# Fitting a minibinder to a ricin B-like lectin

The surface to be covered is a patch of loops and neighbouring strands on a ricin B-like lectin from Hexamita inflata. A 66-residue minibinder meets it with an N-terminal loop and its first and third helices.

Target: MFRIIHTKSGLCLKPLSHDLNSKFALFEVTGSDDELYSTNDTHFIHERSKLVVSVNKMKELELHGFKKYNPKQKWTVEGDYIVNSFFDENIQENMVVCANGGNEQEKFRIQQC

Starting binder: SNPNSPDYLDPEDLIDIEEQVIKLGVEAGISEAELRRKLASYTDEEKGALHEKVRPKARAARAAAA

Computed backbone of the complex, before any changes:
């Protein structure tokens, strides 16, 4: 189990609701289990909902049903960046993916619990 | 086919994945005709695997051109 932390702010990535197509935002860590994720190596599984972190066509982070072969739901951690496999773009603090700019707004880390 | 299955790709995602596979495969030096032929016969699993294959090749080709 882990949290996904925006490095600059210390806030954690959390879906706004536990429903399909929920958007994400950054929130203060509270210890609630809706802050927790697990991984199968490629997907980030939101533990309370069992849905996964994905991106929509507009490059916005969204909560989707698990799809094993869909690269829009596949992520790699590359140094300080969390990279979407479909777009080859990094999670940003405004909850989209965008091309790597090397700035603090796109730095995230995995916090093991 | 069961649209709720984890092995299923929604038609809209399939269109996006196929377009991306062609884009990346061409960047990696594979002919568009060959890519389209493969995609026409591939299952959802095989299309996902093809994306995984072409993605690093395209990244390497892009890096070499820089």
């Amino acid at each position: 189990m882990f949290r996904i932390i925006h490095t600059k702010s210390g806030l954690c990535l959390k879906p706004l609701s536990h429903d399909l197509n929920s958007k994400f935002a950054l929130f203060e860590v509270t210890g609630s289990d809706d802050e927790l994720y697990s991984t199968n190596d490629t997907h980030f599984i939101h533990e309370r909902s069992k849905l996964v972190v994905s991106v929509n066509k507009m490059k916005e982070l969204e909560l989707h049903g698990f799809k094993k072969y869909n690269p829009k739901q596949k992520w790699t951690v590359e140094g300080d960046y969390i990279v979407n496999s479909f777009f080859d773009e990094n999670i940003q603090e405004n909850m989209v993916v965008c091309a790597n700019g090397g700035n603090e707004q796109e730095k995230f880390r995995i916090q093991q619990c | 086919s069961n649209p709720n299955s984890p092995d299923y790709l929604d038609p809209e995602d399939l269109i996006d994945i196929e377009e991306q596979v062609i884009k990346l495969g061409v960047e990696a030096g594979i002919s568009e005709a060959e890519l389209r032929r493969k995609l026409a016969s591939y299952t959802d699993e095989e299309k996902g695997a093809l994306h995984e294959k072409v993605r690093p090749k395209a990244r390497a080709a892009r890096a070499a051109a820089a």

All structures and changes in binding here are computed, not measured. Each trial makes replacements in the incumbent, the best binder so far.

## 1. Positions 45 and 52

Problem: What do Glu45 to Lys and Glu52 to Asp do to the interaction?

Solution: They are predicted to tighten it, and this variant becomes the incumbent. On helix 3, Lys45 still rests against target Tyr69 but loses glutamate's hydrogen bond. The shorter Asp52 keeps the salt bridge to target Lys74, and binder Asp13 now packs against target Lys72. Neither replacement can be credited alone.

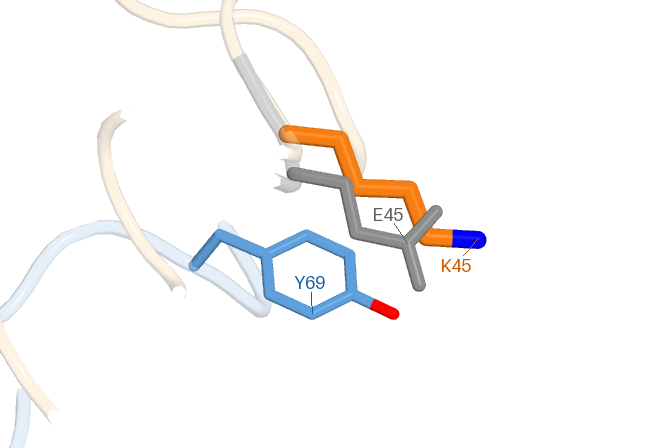
Glu45 to Lys beside Tyr69, with the old side chain gray, the new one orange and target residues blue. These views use one predicted model apiece and draw its polar contacts as dashes; the text goes by what most predictions agree on, which may be fewer bonds.

## 2. Positions 13 and 55

Problem: Is weaker binding predicted with Asp13 to Ser and Arg55 to Asn?

Solution: Yes, much weaker binding is predicted. Asp13, on helix 1, bonded to target Asn70 and Lys72, while Arg55, on helix 3, bridged to target Glu78 and Asp88. The variant has no reliable pose, plausibly because two charged anchors vanish together.

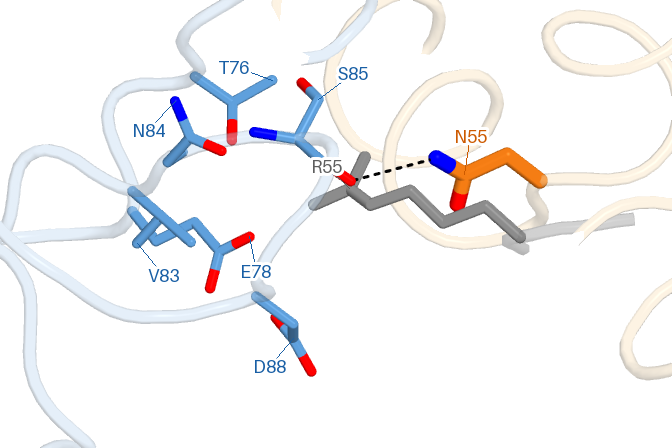
Arg55 to Asn near target Glu78, Ser85 and Asp88.

## 3. Positions 5 and 51

Problem: Do Ser5 to Leu and His51 to Tyr reduce the binder's predicted hold?

Solution: Yes, the modelled hold is reduced. Loop residue 5 keeps its backbone bond to target Lys67. On helix 3, Tyr51 retains packing on target Pro71 and Phe86 and adds hydrogen bonds to the Ser85 and Phe86 backbone, while binder Gln20 loses its bond to Phe86. The extra contacts leave the decline unexplained.

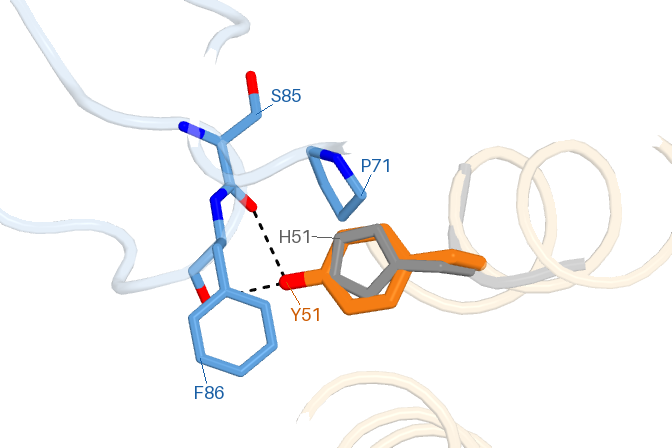
His51 to Tyr beside target Pro71, Ser85 and Phe86.

## 4. Positions 44 and 51

Problem: Which is expected to bind more tightly, the incumbent or a variant with Asp44 to His and His51 to Phe?

Solution: The variant is predicted to, and it becomes the incumbent. Phe51 lies against target Pro71 and Phe86, as histidine did, and also reaches Ser85. A nonpolar ring probably suits these largely nonpolar neighbours. Asp44 had no steady contact, and His44 only grazes target Tyr69 but may contribute. Binder Asp16 also gains a bridge to target Lys57.

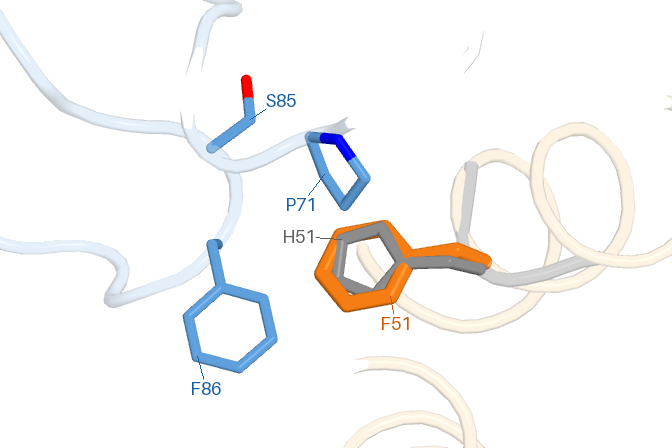
His51 to Phe beside target Pro71, Ser85 and Phe86.

## 5. Positions 20 and 45

Problem: Briefly, how do Gln20 to Lys and Lys45 to Glu affect binding?

Solution: Little effect is predicted, so the incumbent stays. Lys20, on helix 1, gives up a hydrogen bond to the backbone of target Phe86 but still packs there. Glu45 keeps contact with target Tyr69, hinting that Asp52 mattered more in trial 1.

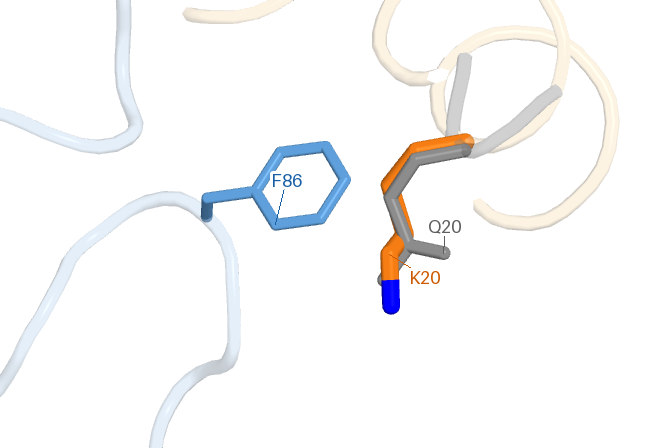
Gln20 to Lys beside target Phe86.

## 6. Positions 8 and 48

Problem: What do Tyr8 to Glu and Gly48 to Val do to the interaction?

Solution: They are predicted to loosen it. Both positions had only glancing contacts. Now Glu8 makes a backbone bond to target Lys67, and Val48 packs on target Tyr69. However, binder Asp52 and Arg55 lose their bridges to Lys74 and Glu78, perhaps because valine's bulk displaces helix 3.

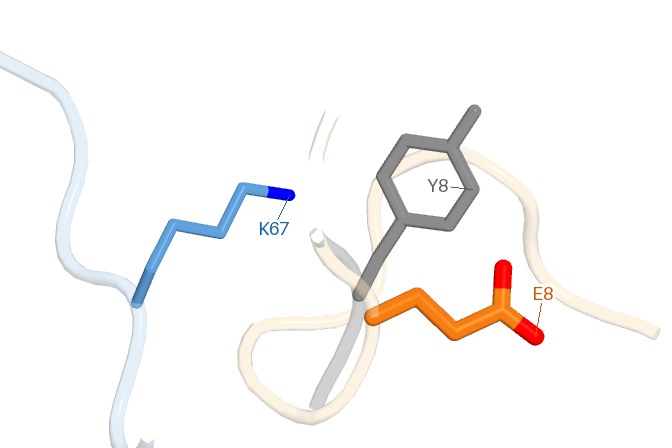
Tyr8 to Glu beside target Lys67.

## 7. Positions 7 and 55

Problem: Is weaker binding expected with Asp7 to Asn and Arg55 to Trp?

Solution: Yes, weaker binding is predicted. Loop residue 7 still leans on target Tyr69. Trp55 keeps the hydrogen bond to target Ser85's backbone and touches Asp88, but a neutral ring cannot form arginine's salt bridges to Glu78 and Asp88, which is the likely cost.

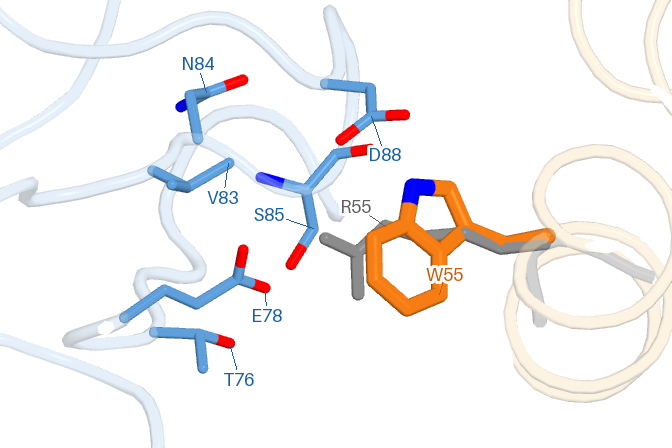
Arg55 to Trp near target Glu78, Ser85 and Asp88.

## 8. Positions 5 and 52

Problem: Do Ser5 to Pro and Asp52 to Lys reduce the binder's predicted hold?

Solution: Yes, the modelled hold drops sharply. Binder positions 3 and 5 both lose backbone bonds to target Lys67, possibly because proline constrains the loop and lacks an amide hydrogen. Lys52 loses the bridge to target Lys74, whose like charge may repel it.

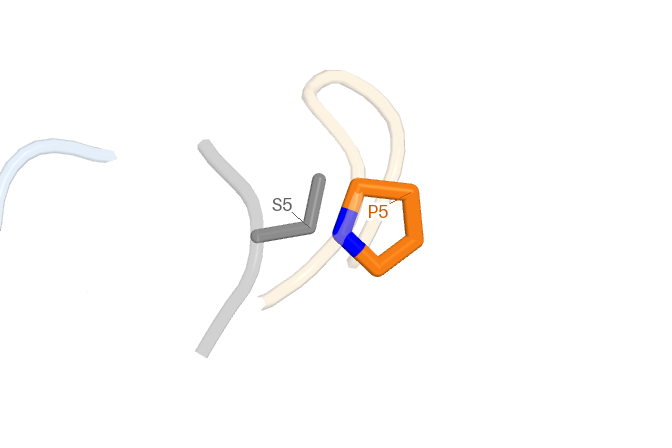
Ser5 to Pro, with no target residue close enough to draw.

## 9. Positions 8 and 20

Problem: Which is expected to bind more tightly, the incumbent or a variant with Tyr8 to His and Gln20 to Lys?

Solution: Neither, as they look equivalent in the prediction, and the incumbent stays. His8 brushes target Lys67 just as tyrosine did. Lys20 again keeps its packing on target Phe86 without the hydrogen bond, suggesting that bond is dispensable.

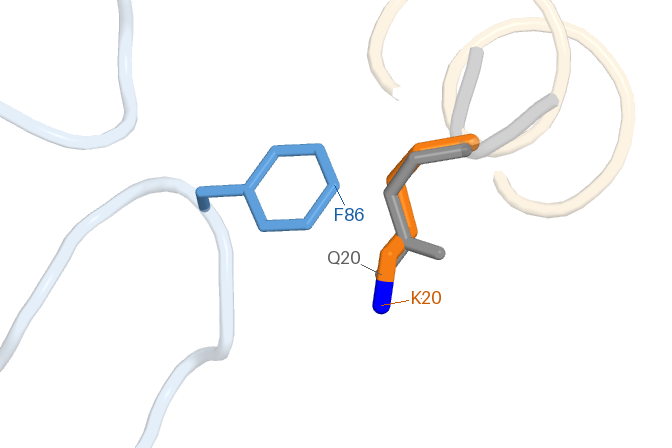
Gln20 to Lys against target Phe86.

## 10. Positions 16 and 17

Problem: Briefly, how do Asp16 to Leu and Ile17 to Leu affect binding?

Solution: They are predicted to impair it greatly. On helix 1, Asp16 paired with target Lys57 and Lys72, which uncharged leucine merely skims. Ile17 nestled against target Asn70, Pro71 and Phe86, whereas Leu17 keeps only Pro71. A new bridge from binder Glu12 to target Lys57 apparently cannot compensate.

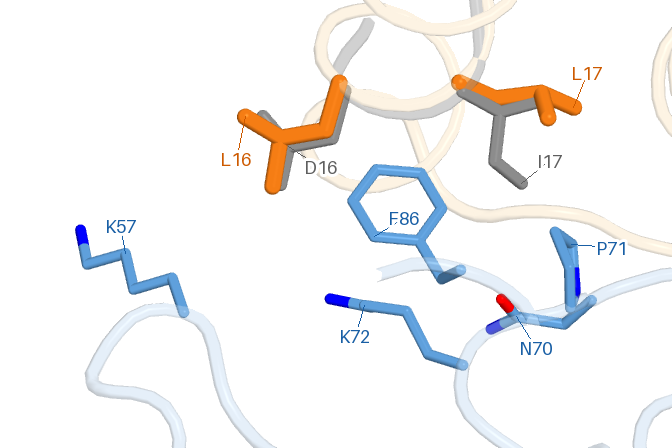
Asp16 to Leu and Ile17 to Leu near target Lys57, Asn70, Pro71, Lys72 and Phe86.

## 11. Positions 6 and 52

Problem: What do Pro6 to Met and Asp52 to Ile do to the interaction?

Solution: They are predicted to loosen it severely. Met6 preserves the loop's packing on target Phe66 and its backbone bond with Lys68. Ile52 cannot pair with target Lys74, and binder Asp16 and Arg55 each lose a bridge too. The missing acid is the likelier cause, though proline's rigidity may also matter.

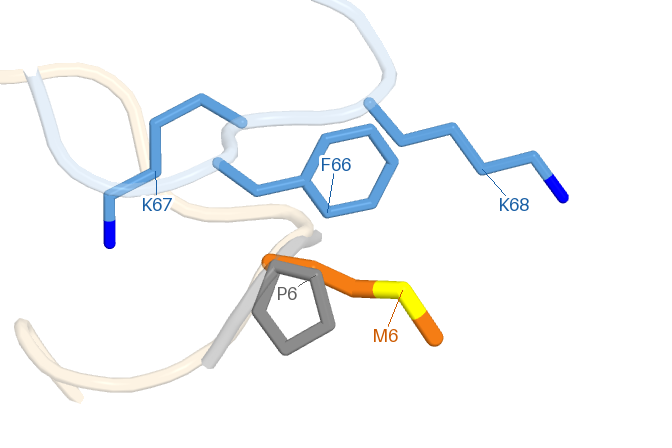
Pro6 to Met beside target Phe66, Lys67 and Lys68.

## 12. Positions 13 and 62

Problem: Is weaker binding predicted with Asp13 to Glu and Arg62 to Phe?

Solution: Yes, far weaker binding is expected. Glu13 keeps the bonds to target Asn70 and Lys72, but Phe62, late in helix 3, abandons arginine's bridge to target Asp88. Binder Arg55 also lets go of Glu78 and Ser85. Although the binder's own Lys57 picks up Glu78, the charged network seems disrupted.

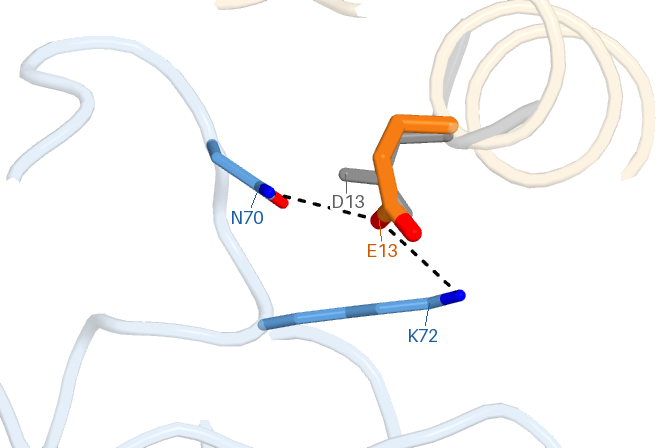
Asp13 to Glu beside target Asn70 and Lys72.

## 13. Positions 5 and 62

Problem: Do Ser5 to Pro and Arg62 to Phe reduce the binder's predicted hold?

Solution: Yes, the modelled hold is greatly reduced. Pro5 trades a backbone bond for faint contact with target Lys67. Phe62 again leaves target Asp88, and binder Arg55 again loses Glu78. Each replacement has now accompanied two large declines, making both suspect, though neither is tested alone.

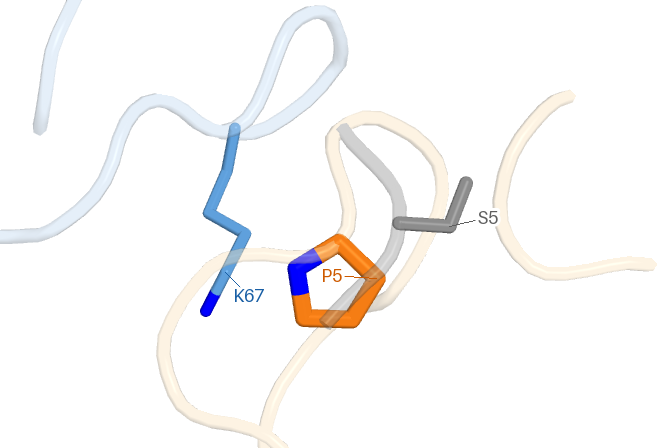
Ser5 to Pro beside target Lys67.

## 14. Positions 20 and 24

Problem: Which is expected to bind more tightly, the incumbent or a variant with Gln20 to Lys and Leu24 to Gln?

Solution: They are computed to be about equal, so the incumbent stays. Lys20 once more retains only its packing on target Phe86. Leu24 had no steady contact and Gln24 just reaches target Asp88, so this helix 1 position seems peripheral.

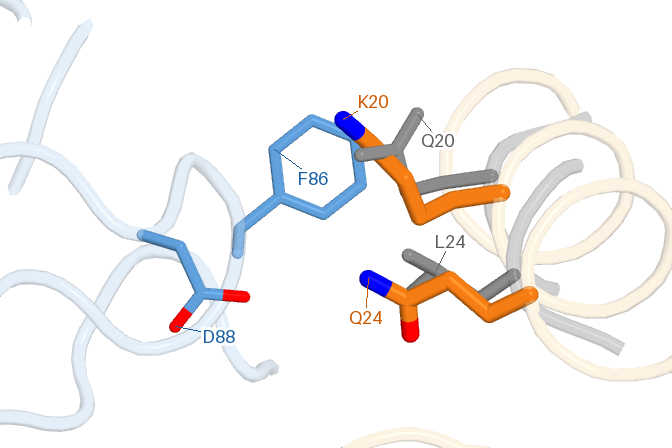
Gln20 to Lys and Leu24 to Gln near target Phe86 and Asp88.

## 15. Positions 17 and 45

Problem: Briefly, how do Ile17 to Val and Lys45 to Glu affect binding?

Solution: They are predicted to impair it. The smaller Val17 keeps target Pro71 but loses Asn70 and Phe86, and binder Asp16 loses target Lys57. Glu45 adds a hydrogen bond to target Tyr69 and was tolerated in trial 5, so suspicion falls on valine.

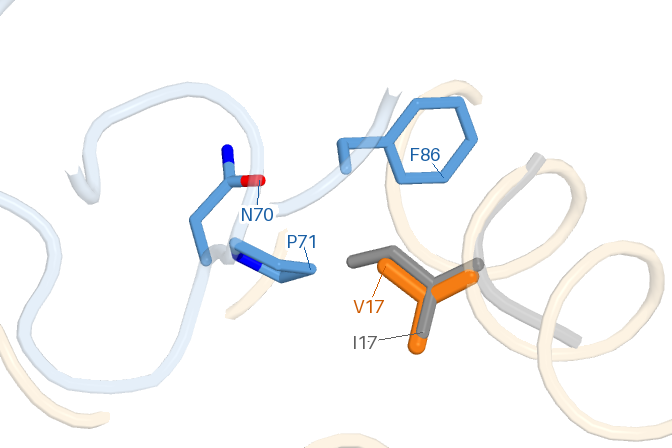
Ile17 to Val near target Asn70, Pro71 and Phe86.

## 16. Positions 17 and 51

Problem: What do Ile17 to Leu and Phe51 to Trp do to the interaction?

Solution: They are predicted to loosen it substantially. Leu17 again contacts only target Pro71, and the larger Trp51 keeps Pro71 and Phe86 but loses Ser85. Both positions share this nonpolar patch, which probably needs a precise shape as well as hydrophobicity.

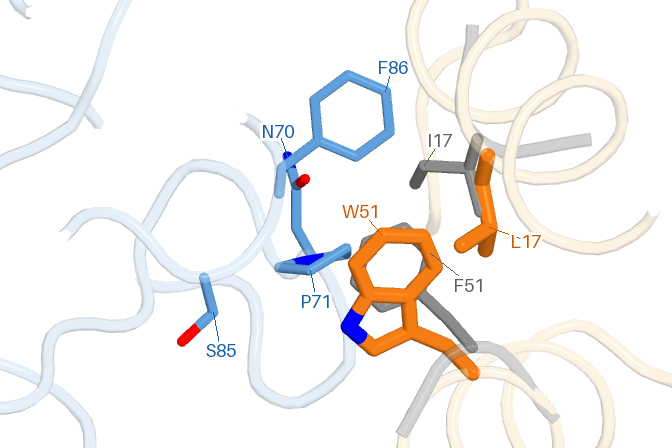
Phe51 to Trp and Ile17 to Leu near target Asn70, Pro71, Ser85 and Phe86.

## 17. Positions 13 and 51

Problem: Is weaker binding expected with Asp13 to Thr and Phe51 to Tyr?

Solution: Yes, weaker binding is predicted. Thr13 loses the bridge to target Lys72 and the hydrogen bond to Asn70. Tyr51 keeps the ring's packing and again bonds to the backbone of target Ser85 and Phe86. The lost charge, the added hydroxyl or both could be responsible.

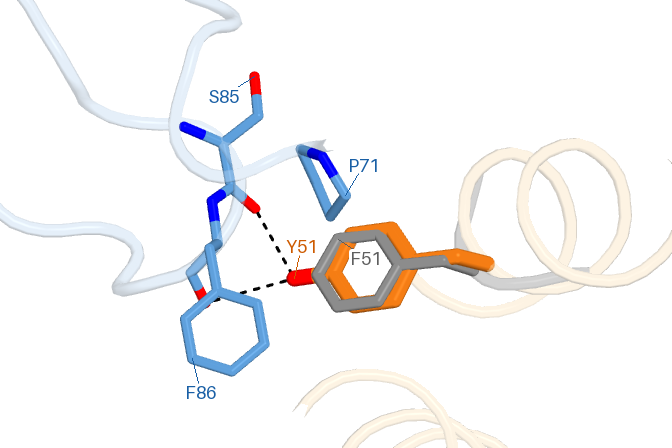
Phe51 to Tyr beside target Pro71, Ser85 and Phe86.

## What this target wants

The best design comes from trial 4 and carries His44, Lys45, Phe51 and Asp52. It is predicted to bind far better than the starting binder, with a confidently modelled interface.

Final binder: SNPNSPDYLDPEDLIDIEEQVIKLGVEAGISEAELRRKLASYTHKEKGALFDKVRPKARAARAAAA

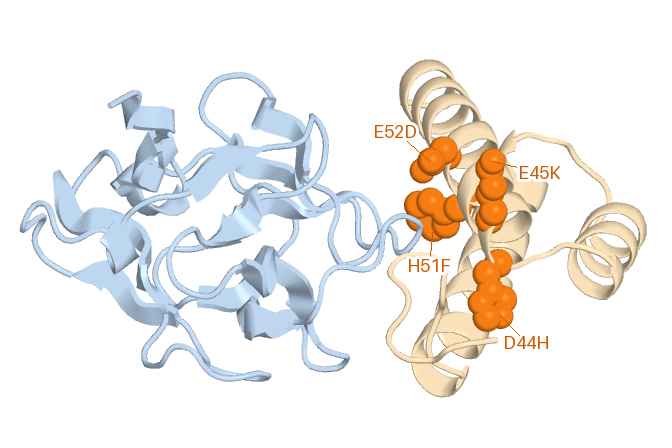
The final complex, with the target pale blue, the binder pale orange and the changed side chains as orange spheres.

Because replacements come in pairs, single-position lessons are inferences. The predictions favor a nonpolar centre, with binder Ile17 and Phe51 fitted against target Pro71 and Phe86. Around it, they favor acids at binder positions 13, 16 and 52, facing target Lys72, Lys57 and Lys74. They also favor arginines at 55 and 62 which, with the untested Arg59, engage target Glu78 and Asp88. The binder's loop should keep its backbone bonds to target Lys67 and Lys68.

Binder positions 20, 24 and 45 appear tolerant, as does histidine at 8. The predictions argue against removing or reversing the anchoring charges, and against proline at 5, leucine or valine at 17, tyrosine or tryptophan at 51, and possibly added bulk at 48.